Tuning a minibinder against a PadR-family regulator

Target, a PadR N-terminal domain-containing transcription regulator from Actinomycetes: MQPDYPLLGLLARKPASGYDIGKWLRSDGRFLGRRPSMTPIYRALGELLRRGWVTCTLDQRDAAPDAKVYRLTPAGRQALLEWAASPYEPAERPMAPDFTVRLQFAGQLGPTYALEIVRTELAFRQQQRAEESTALASEDADPVPEIDSQWLQFIDATAKDRGWQSTSWFIGWLETTERQLERIVRAENPHSQVGAVTA

Starting binder, 81 residues: GMSKEEIGVLLTSIDYDFVKAEKDPEFLEDFKDSAKEFMEEVGVDIDVDDVDLEELKEKVKKKLEELKEELKKEQEEEEKQ

Here is the predicted structure of the unmutated complex.
């Protein structure tokens, strides 16, 4: 079972209970997909405990039973850093949550991490766009009688255009974001800017 | 199967997160769904909508304690070999 690096990234922001994690997944974490079930959250926390990457303590704030709050150990922080330093591999589908997960939970570690993630995604989408421009036309269809062939071609083209427009917007956003992150990185590392220009 | 860490997290959620969740209807529905999934996995058919919430909590806790005890016995037998 692969480690739940998004969960490590979330706990790196603030220690949290299982309730807090579930609440986040129903709100800001919606992009991860389906409405979260608490069972996968508790299984992921159990695995992180088994690895020694998180620990839990009681938070005595209420008259009712105290909340059990999970937090990263030094090993958990190191695991998150190693994941963030590992090569980011974009998903085939631009709408997959992979980019947002990586940007939020690895990119939060610093602007250099964020810049690398954005650059990698941008290069991947630009290459994917170039490959689509040279692709051969789709093969002949053999539709059931209820589908008119000319109408099928129109609907297929219409759906592909929607995808094309969505990707075009995303590439534009990535380009703008890259420029913003480059400025941030330069402002934080002036000596790197001098070295990078001469290389 | 469940690990002892997973069992511990589930027992913790029943004792600690549940109290916080009683006032959050969305989380309470998620808890009921999770409890139904767990009880079905352990071979108990339960209508979570027809049982008292405290009774559901106690049924789940009882089953988790049984699993915990089974895991402990398995570990003790492995140590004797």
């Amino acid at each position: 079972m692969q480690p739940d690096y998004p969960l490590l990234g979330l706990l790196a922001r603030k220690p949290a209970s299982g309730y807090d994690i579930g609440k986040w997944l129903r709100s800001d974490g919606r992009f991860l997909g389906r409405r979260p079930s608490m069972t996968p959250i508790y299984r992921a926390l159990g695995e992180l405990l088994r690895r020694g990457w998180v620990t839990c303590t009681l938070d005595q704030r209420d008259a009712a039973p105290d909340a059990k709050v999970y937090r990263l150990t030094p090993a958990g922080r190191q695991a998150l850093l190693e994941w963030a330093a590992s090569p980011y591999e974009p998903a085939e589908r631009p709408m997959a949550p992979d980019f947002t997960v990586r940007l939020q939970f690895a990119g939060q570690l610093g602007p250099t991490y964020a810049l690398e993630i954005v650059r990698t995604e941008l290069a991947f989408r630009q290459q994917q766009r170039a490959e689509e421009s040279t692709a051969l036309a789709s093969e002949d269809a053999d539709p059931v009688p209820e589908i008119d062939s000319q109408w099928l071609q129109f609907i297929d083209a219409t759906a592909k255009d929607r995808g094309w427009q969505s990707t075009s917007w995303f590439i534009g956003w990535l380009e703008t974001t890259e420029r913003q992150l480059e400025r941030i990185v330069r402002a934080e590392n002036p000596h790197s800017q001098v070295g990078a220009v001469t290389a | 199967g469940m690990s002892k860490e997973e069992i511990g997290v589930l027992l913790t959620s029943i004792d600690y997160d549940f109290v916080k969740a009683e006032k959050d209807p969305e989380f309470l529905e998620d808890f009921k769904d999770s409890a139904k999934e767990f009880m079905e996995e352990v071979g108990v058919d339960i209508d979570v909508d027809d049982v008292d919430l405290e009774e559901l909590k106690e049924k789940v806790k009882k089953k988790l304690e049984e699993l915990k005890e089974e895991l402990k016995k398995e570990q003790e037998e492995e140590e004797k070999q």

The target's site included a helical stretch bearing Y19 and R26, another running from M38 through Y42 and R43 to R50, and strand and loop residues around K68. The binder met it with its first two helices and the loop between them. All structures and binding effects here were computed rather than measured, and could be mistaken. Each design was built on the best one so far, the baseline.

The first design made the mutation D17->F in the binder's first helix. Its predicted affinity was lower than the baseline's. The aspartate had hydrogen-bonded to the target's Y42 and the backbone of Y19, while the variant could not be placed reliably. Phenylalanine is bulkier and cannot make those bonds, which probably explains the loss.

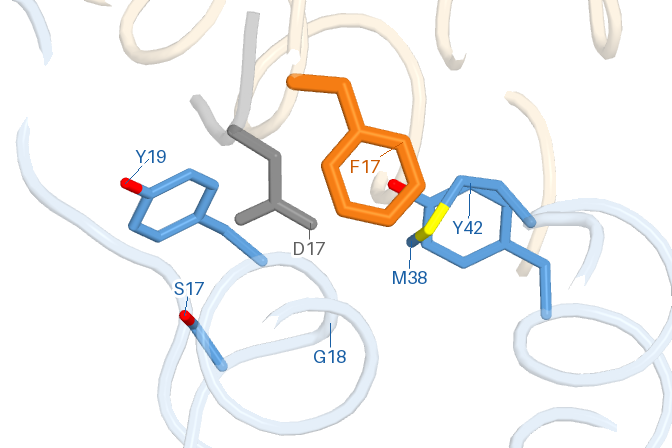
D17->F overlaid on the earlier pose near target G18, Y19 and Y42, with the old side chain gray, the new one orange and target residues blue. The close-ups each come from a single predicted structure, whose polar contacts are dashed; the text goes by what most predictions agree on, which may be fewer bonds.

Next came L10->D in the same helix. All told, this variant was predicted to bind more weakly. The leucine had rested against the target's Y42, and no dependable pose emerged without it. A short, charged side chain is likely a poor cover for an aromatic ring.

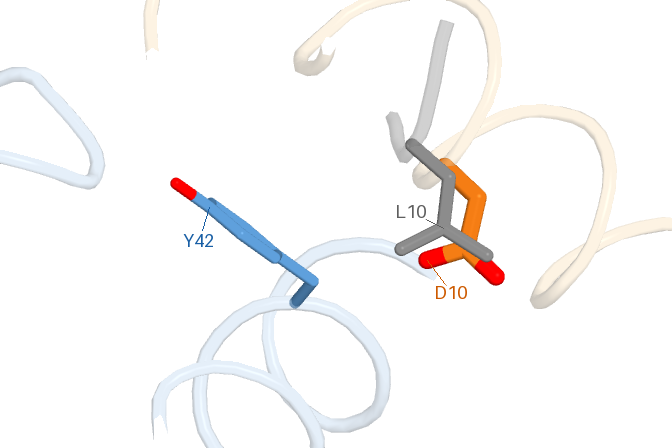
L10->D overlaid on the earlier pose, with target Y42.

Another design paired A21->L in the first helix with F27->H in the second. It performed worse than the baseline in the prediction. A21 had no consistent target contact, whereas F27 lay against the target's Y19, R26 and M38. The variant's placement was uncertain. A more polar ring at 27 is a plausible cause, but the two mutations were not separated.

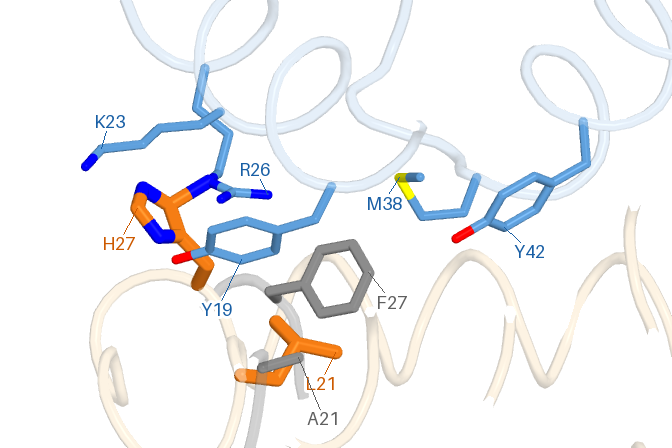
A21->L and F27->H, with target Y19, R26 and M38.

The mutation D30->I changed the second helix. Of the baseline and this variant, the better predicted binder was the variant. The aspartate had formed a salt bridge with the target's R26, and the isoleucine instead nestled against R26 and P36. Nonpolar contact with proline and arginine's carbon chain may have been worth more than the charge pair, even though binder D17 lost its bond to the target's Y19 backbone. I30 was carried forward.

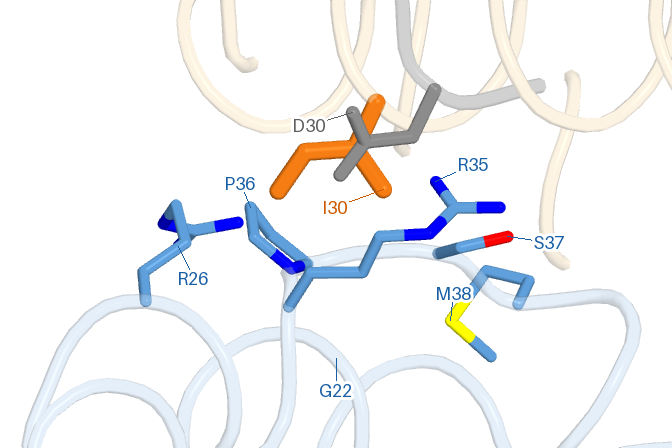
D30->I, with target R26, P36 and M38.

Near the start of the first helix came E6->R. Predicted affinity fell far below the baseline's. The glutamate had formed a salt bridge with the target's R43, and the variant had no trustworthy pose. Putting one arginine beside another probably turned attraction into repulsion.

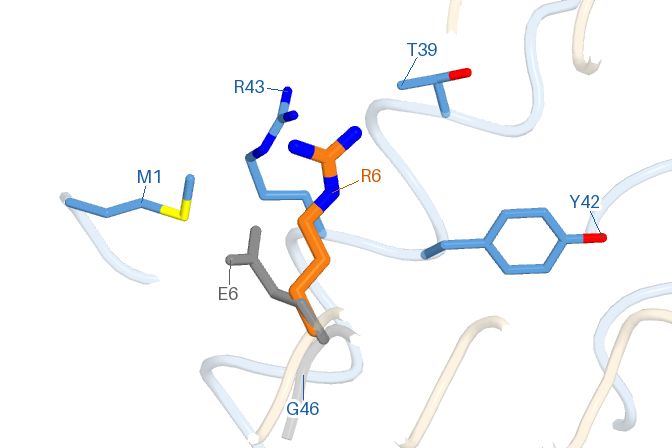
E6->R overlaid on the earlier pose, with target Y42, R43 and G46.

The following design carried E69->A in the third helix. Overall, it was predicted to bind more strongly. Neither residue kept contact with the target, so local contacts do not explain the gain. Elsewhere, binder Y16 gained contact with the target's L58, D66 and K68, while binder E6 lost its salt bridge to R43 and binder V9 drew away from the target's Y70. A69 joined the baseline.

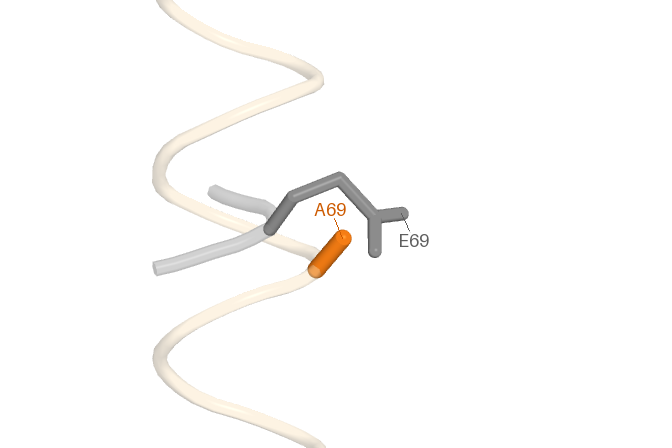
E69->A, with no target residue close enough to draw.

Back in the first helix, the next mutation was Y16->R. Its modelled performance was far worse than the baseline's. The tyrosine had lain across the target's L58, D66, A67 and K68, and with arginine the binding pose was unresolved. This patch seems to suit a broad ring better than a flexible positive side chain, which K68 could repel.

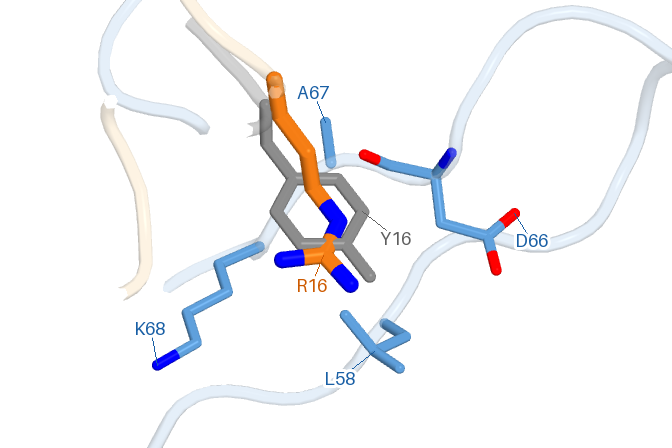
Y16->R, with target L58, D66, A67 and K68.

The binder's connecting loop received D24->L. Between the two, the baseline was by far the better predicted binder. The aspartate had hydrogen-bonded to the target's Y19 and formed a salt bridge with R26. Leucine can do neither, a likely reason why the variant found no convincing position.

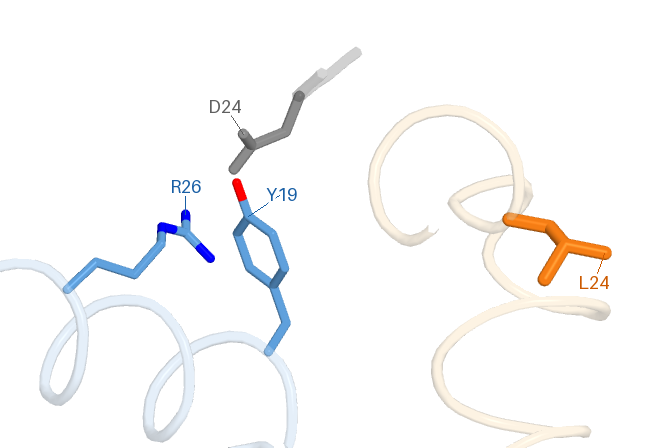
D24->L overlaid on the earlier pose, with target Y19 and R26.

Position 6 came up again with E6->D. Predicted affinity was far lower than the baseline's. In this baseline the glutamate only grazed the target's R43 and G46, whereas the aspartate made a salt bridge with R50, so the contacts do not account for the drop. Negative charge alone was evidently not enough. Glutamate's longer reach, or its greater comfort in a helix, may have mattered.

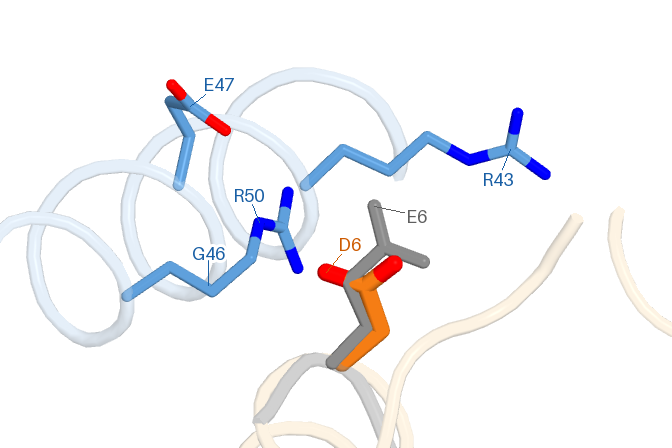
E6->D, with target R43, G46 and R50.

One design combined L10->F in the first helix with E26->Y in the second. Taken together, they were predicted to strengthen binding. Where leucine had touched only the target's Y42, phenylalanine also reached T39 and R43. At binder position 26, tyrosine stayed against the target's R26 but gave up the salt bridge. Rings can lie favorably along arginines, so either mutation could have helped, and neither was tested alone. Both were kept.

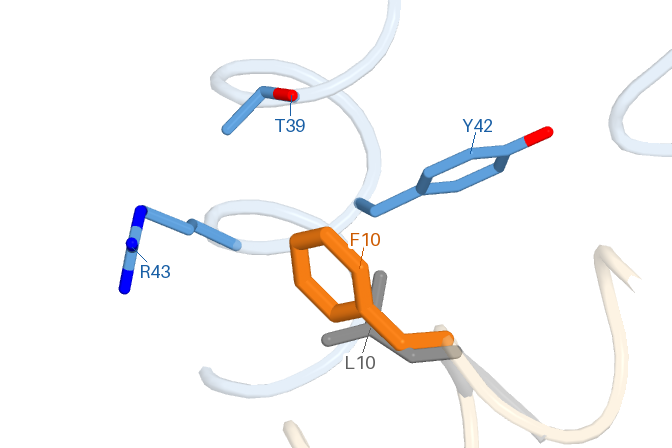
L10->F, with target T39, Y42 and R43.

The mutation S13->N sat midway along the first helix. This variant was predicted to perform worse than the baseline. Like serine, asparagine touched the target's Y42, and it added a hydrogen bond to Y70. But binder Y16 lost the target's K68, and binder D17 lost both G18 and the Y19 backbone bond, which the baseline had regained. The larger side chain may have nudged its neighbors out of place.

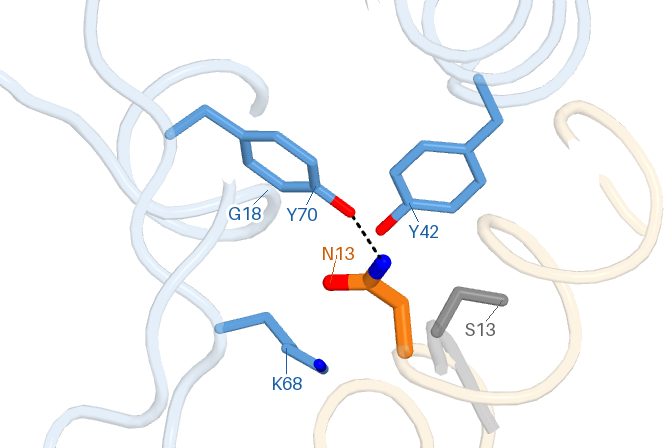
S13->N, with target G18, Y42, K68 and Y70.

The loop was changed again with D24->A. Of the pair, the baseline was expected to bind much better. The aspartate's hydrogen bond to the target's Y19 was impossible for alanine, and the variant could not be positioned with any certainty. Since both small alanine and larger leucine fared badly, the missing carboxylate looked more important than size.

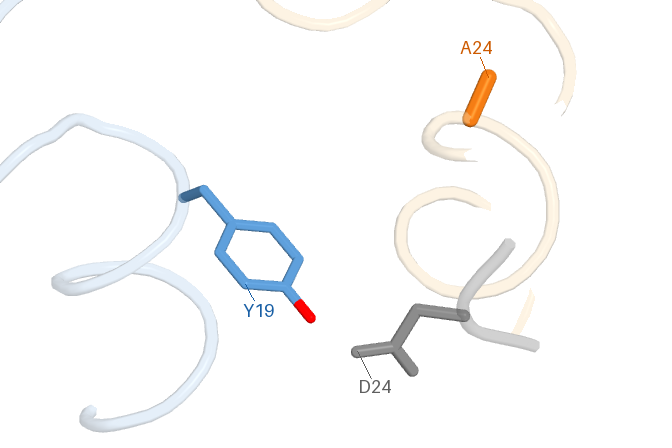
D24->A overlaid on the earlier pose, with target Y19.

Toward the end of the first helix came K20->E. Its computed affinity was far below the baseline's. The lysine had leaned on the target's Y19, while the glutamate variant gave no reliable pose. Lysine offers a ring both a long carbon chain and a positive tip. Reversing the charge may also have crowded negative groups together, given the binder's nearby D17 and D24.

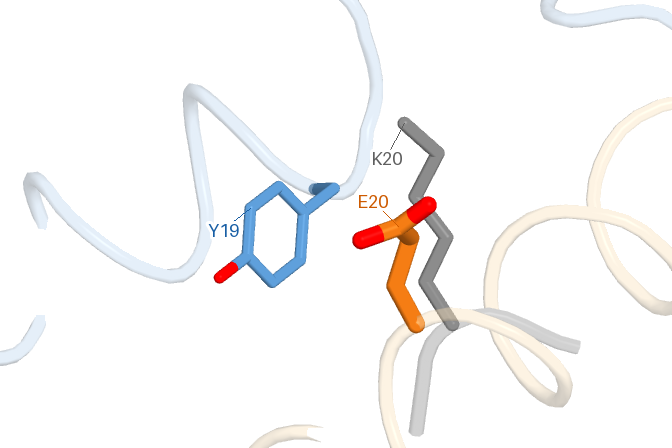
K20->E, with target Y19.

The next design joined D24->K in the loop with Y26->E in the second helix. On balance, it was predicted to bind much more weakly. In the baseline, binder D24 bonded to the target's Y19 and binder Y26 lay against R26. The variant's pose was undetermined. Glutamate at 26 had been tolerated earlier and other replacements of D24 had not, so the lysine was the likelier cause, though it was not isolated.

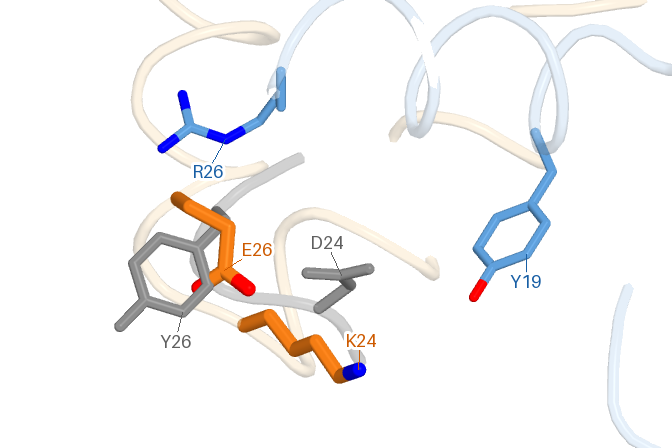
D24->K and Y26->E, with target Y19 and R26.

Position 20 was then given K20->L. In the model, it performed worse than the baseline. Leucine still touched the target's Y19, and binder D33 gained a salt bridge with the target's R35. However, binder Y16 lost the target's L58 and K68, and binder D17 lost G18. Nonpolar contact alone apparently did not hold the helix as lysine had.

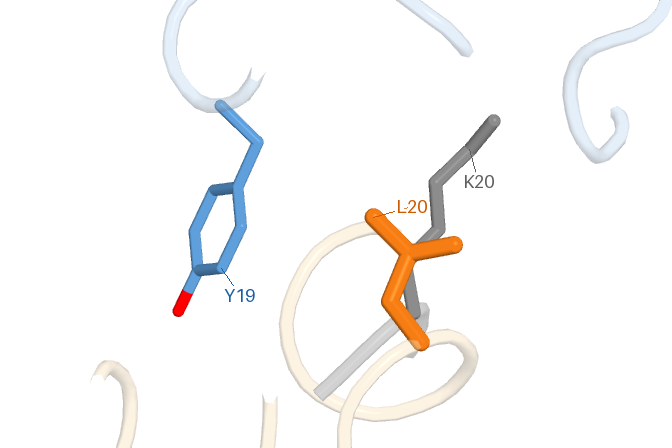
K20->L, with target Y19.

The same position also took K20->Y. Here the better predicted binder was the baseline. Tyrosine kept the contact with the target's Y19 and reached P65, hydrogen-bonding to its backbone, and the bridge from binder D33 to R35 appeared again. Binder D17 gained contact with the target's Y42 but lost G18 and the Y19 backbone bond, while binder F31 left Y42. All three replacements suggested that lysine's charge and flexibility helped seat this region.

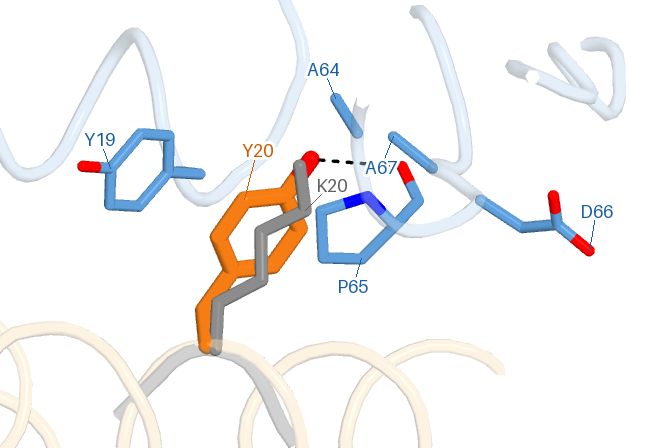
K20->Y, with target Y19 and P65.

Another design put F10->Q in the first helix and F31->K in the second. Its predicted affinity was far lower than the baseline's. Both phenylalanines had pressed against the target's Y42, with F10 also covering T39 and R43, and the variant had no credible pose. Stripping nonpolar cover from Y42 probably did the damage, although the share of each mutation is unknown.

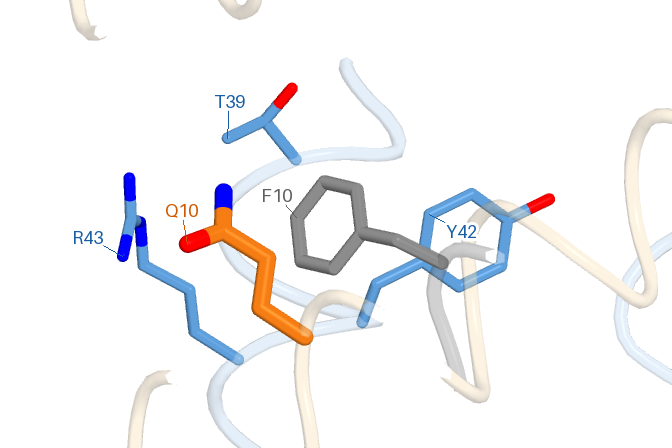
F10->Q overlaid on the earlier pose, with target T39, Y42 and R43.

The best design overall carried L10->F, E26->Y, D30->I and E69->A. It was predicted to bind far better than the start, with a confidently modelled interface.

Final binder: GMSKEEIGVFLTSIDYDFVKAEKDPYFLEIFKDSAKEFMEEVGVDIDVDDVDLEELKEKVKKKLEELKAELKKEQEEEEKQ

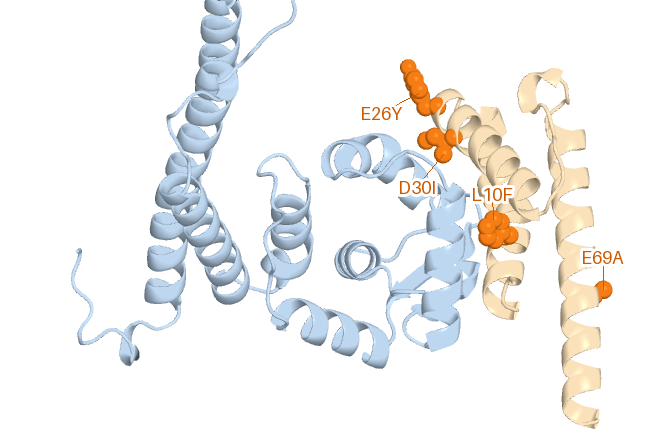
The final complex, with the target pale blue, the binder pale orange and side chains that differ from the start as orange spheres.

For this target, the predictions favor nonpolar cover around Y42, supplied by binder V9, F10 and F31, with a small serine at 13. They favor a tyrosine at binder position 16 for the target's L58 and K68 patch. Around the target's Y19, they favor binder aspartates at 17 and 24 for hydrogen bonding, lysine at 20 and probably phenylalanine at 27. Near the target's R26 and P36, isoleucine at binder position 30 is preferred to aspartate, and tyrosine fits at 26, though its own contribution is unresolved. Facing the target's R43, glutamate is favored at binder position 6, and the final model shows it forming a salt bridge there, as does binder E41. Alanine at 69 is favored too, despite making no steady contact.

The predictions argue against arginine at binder positions 6 or 16, shortening E6 to aspartate, polar replacements at 10, and giving up D17, K20 or D24. They also caution against adding a hydrogen bond, as at 13 or 20, when it costs the contacts that D17 already makes.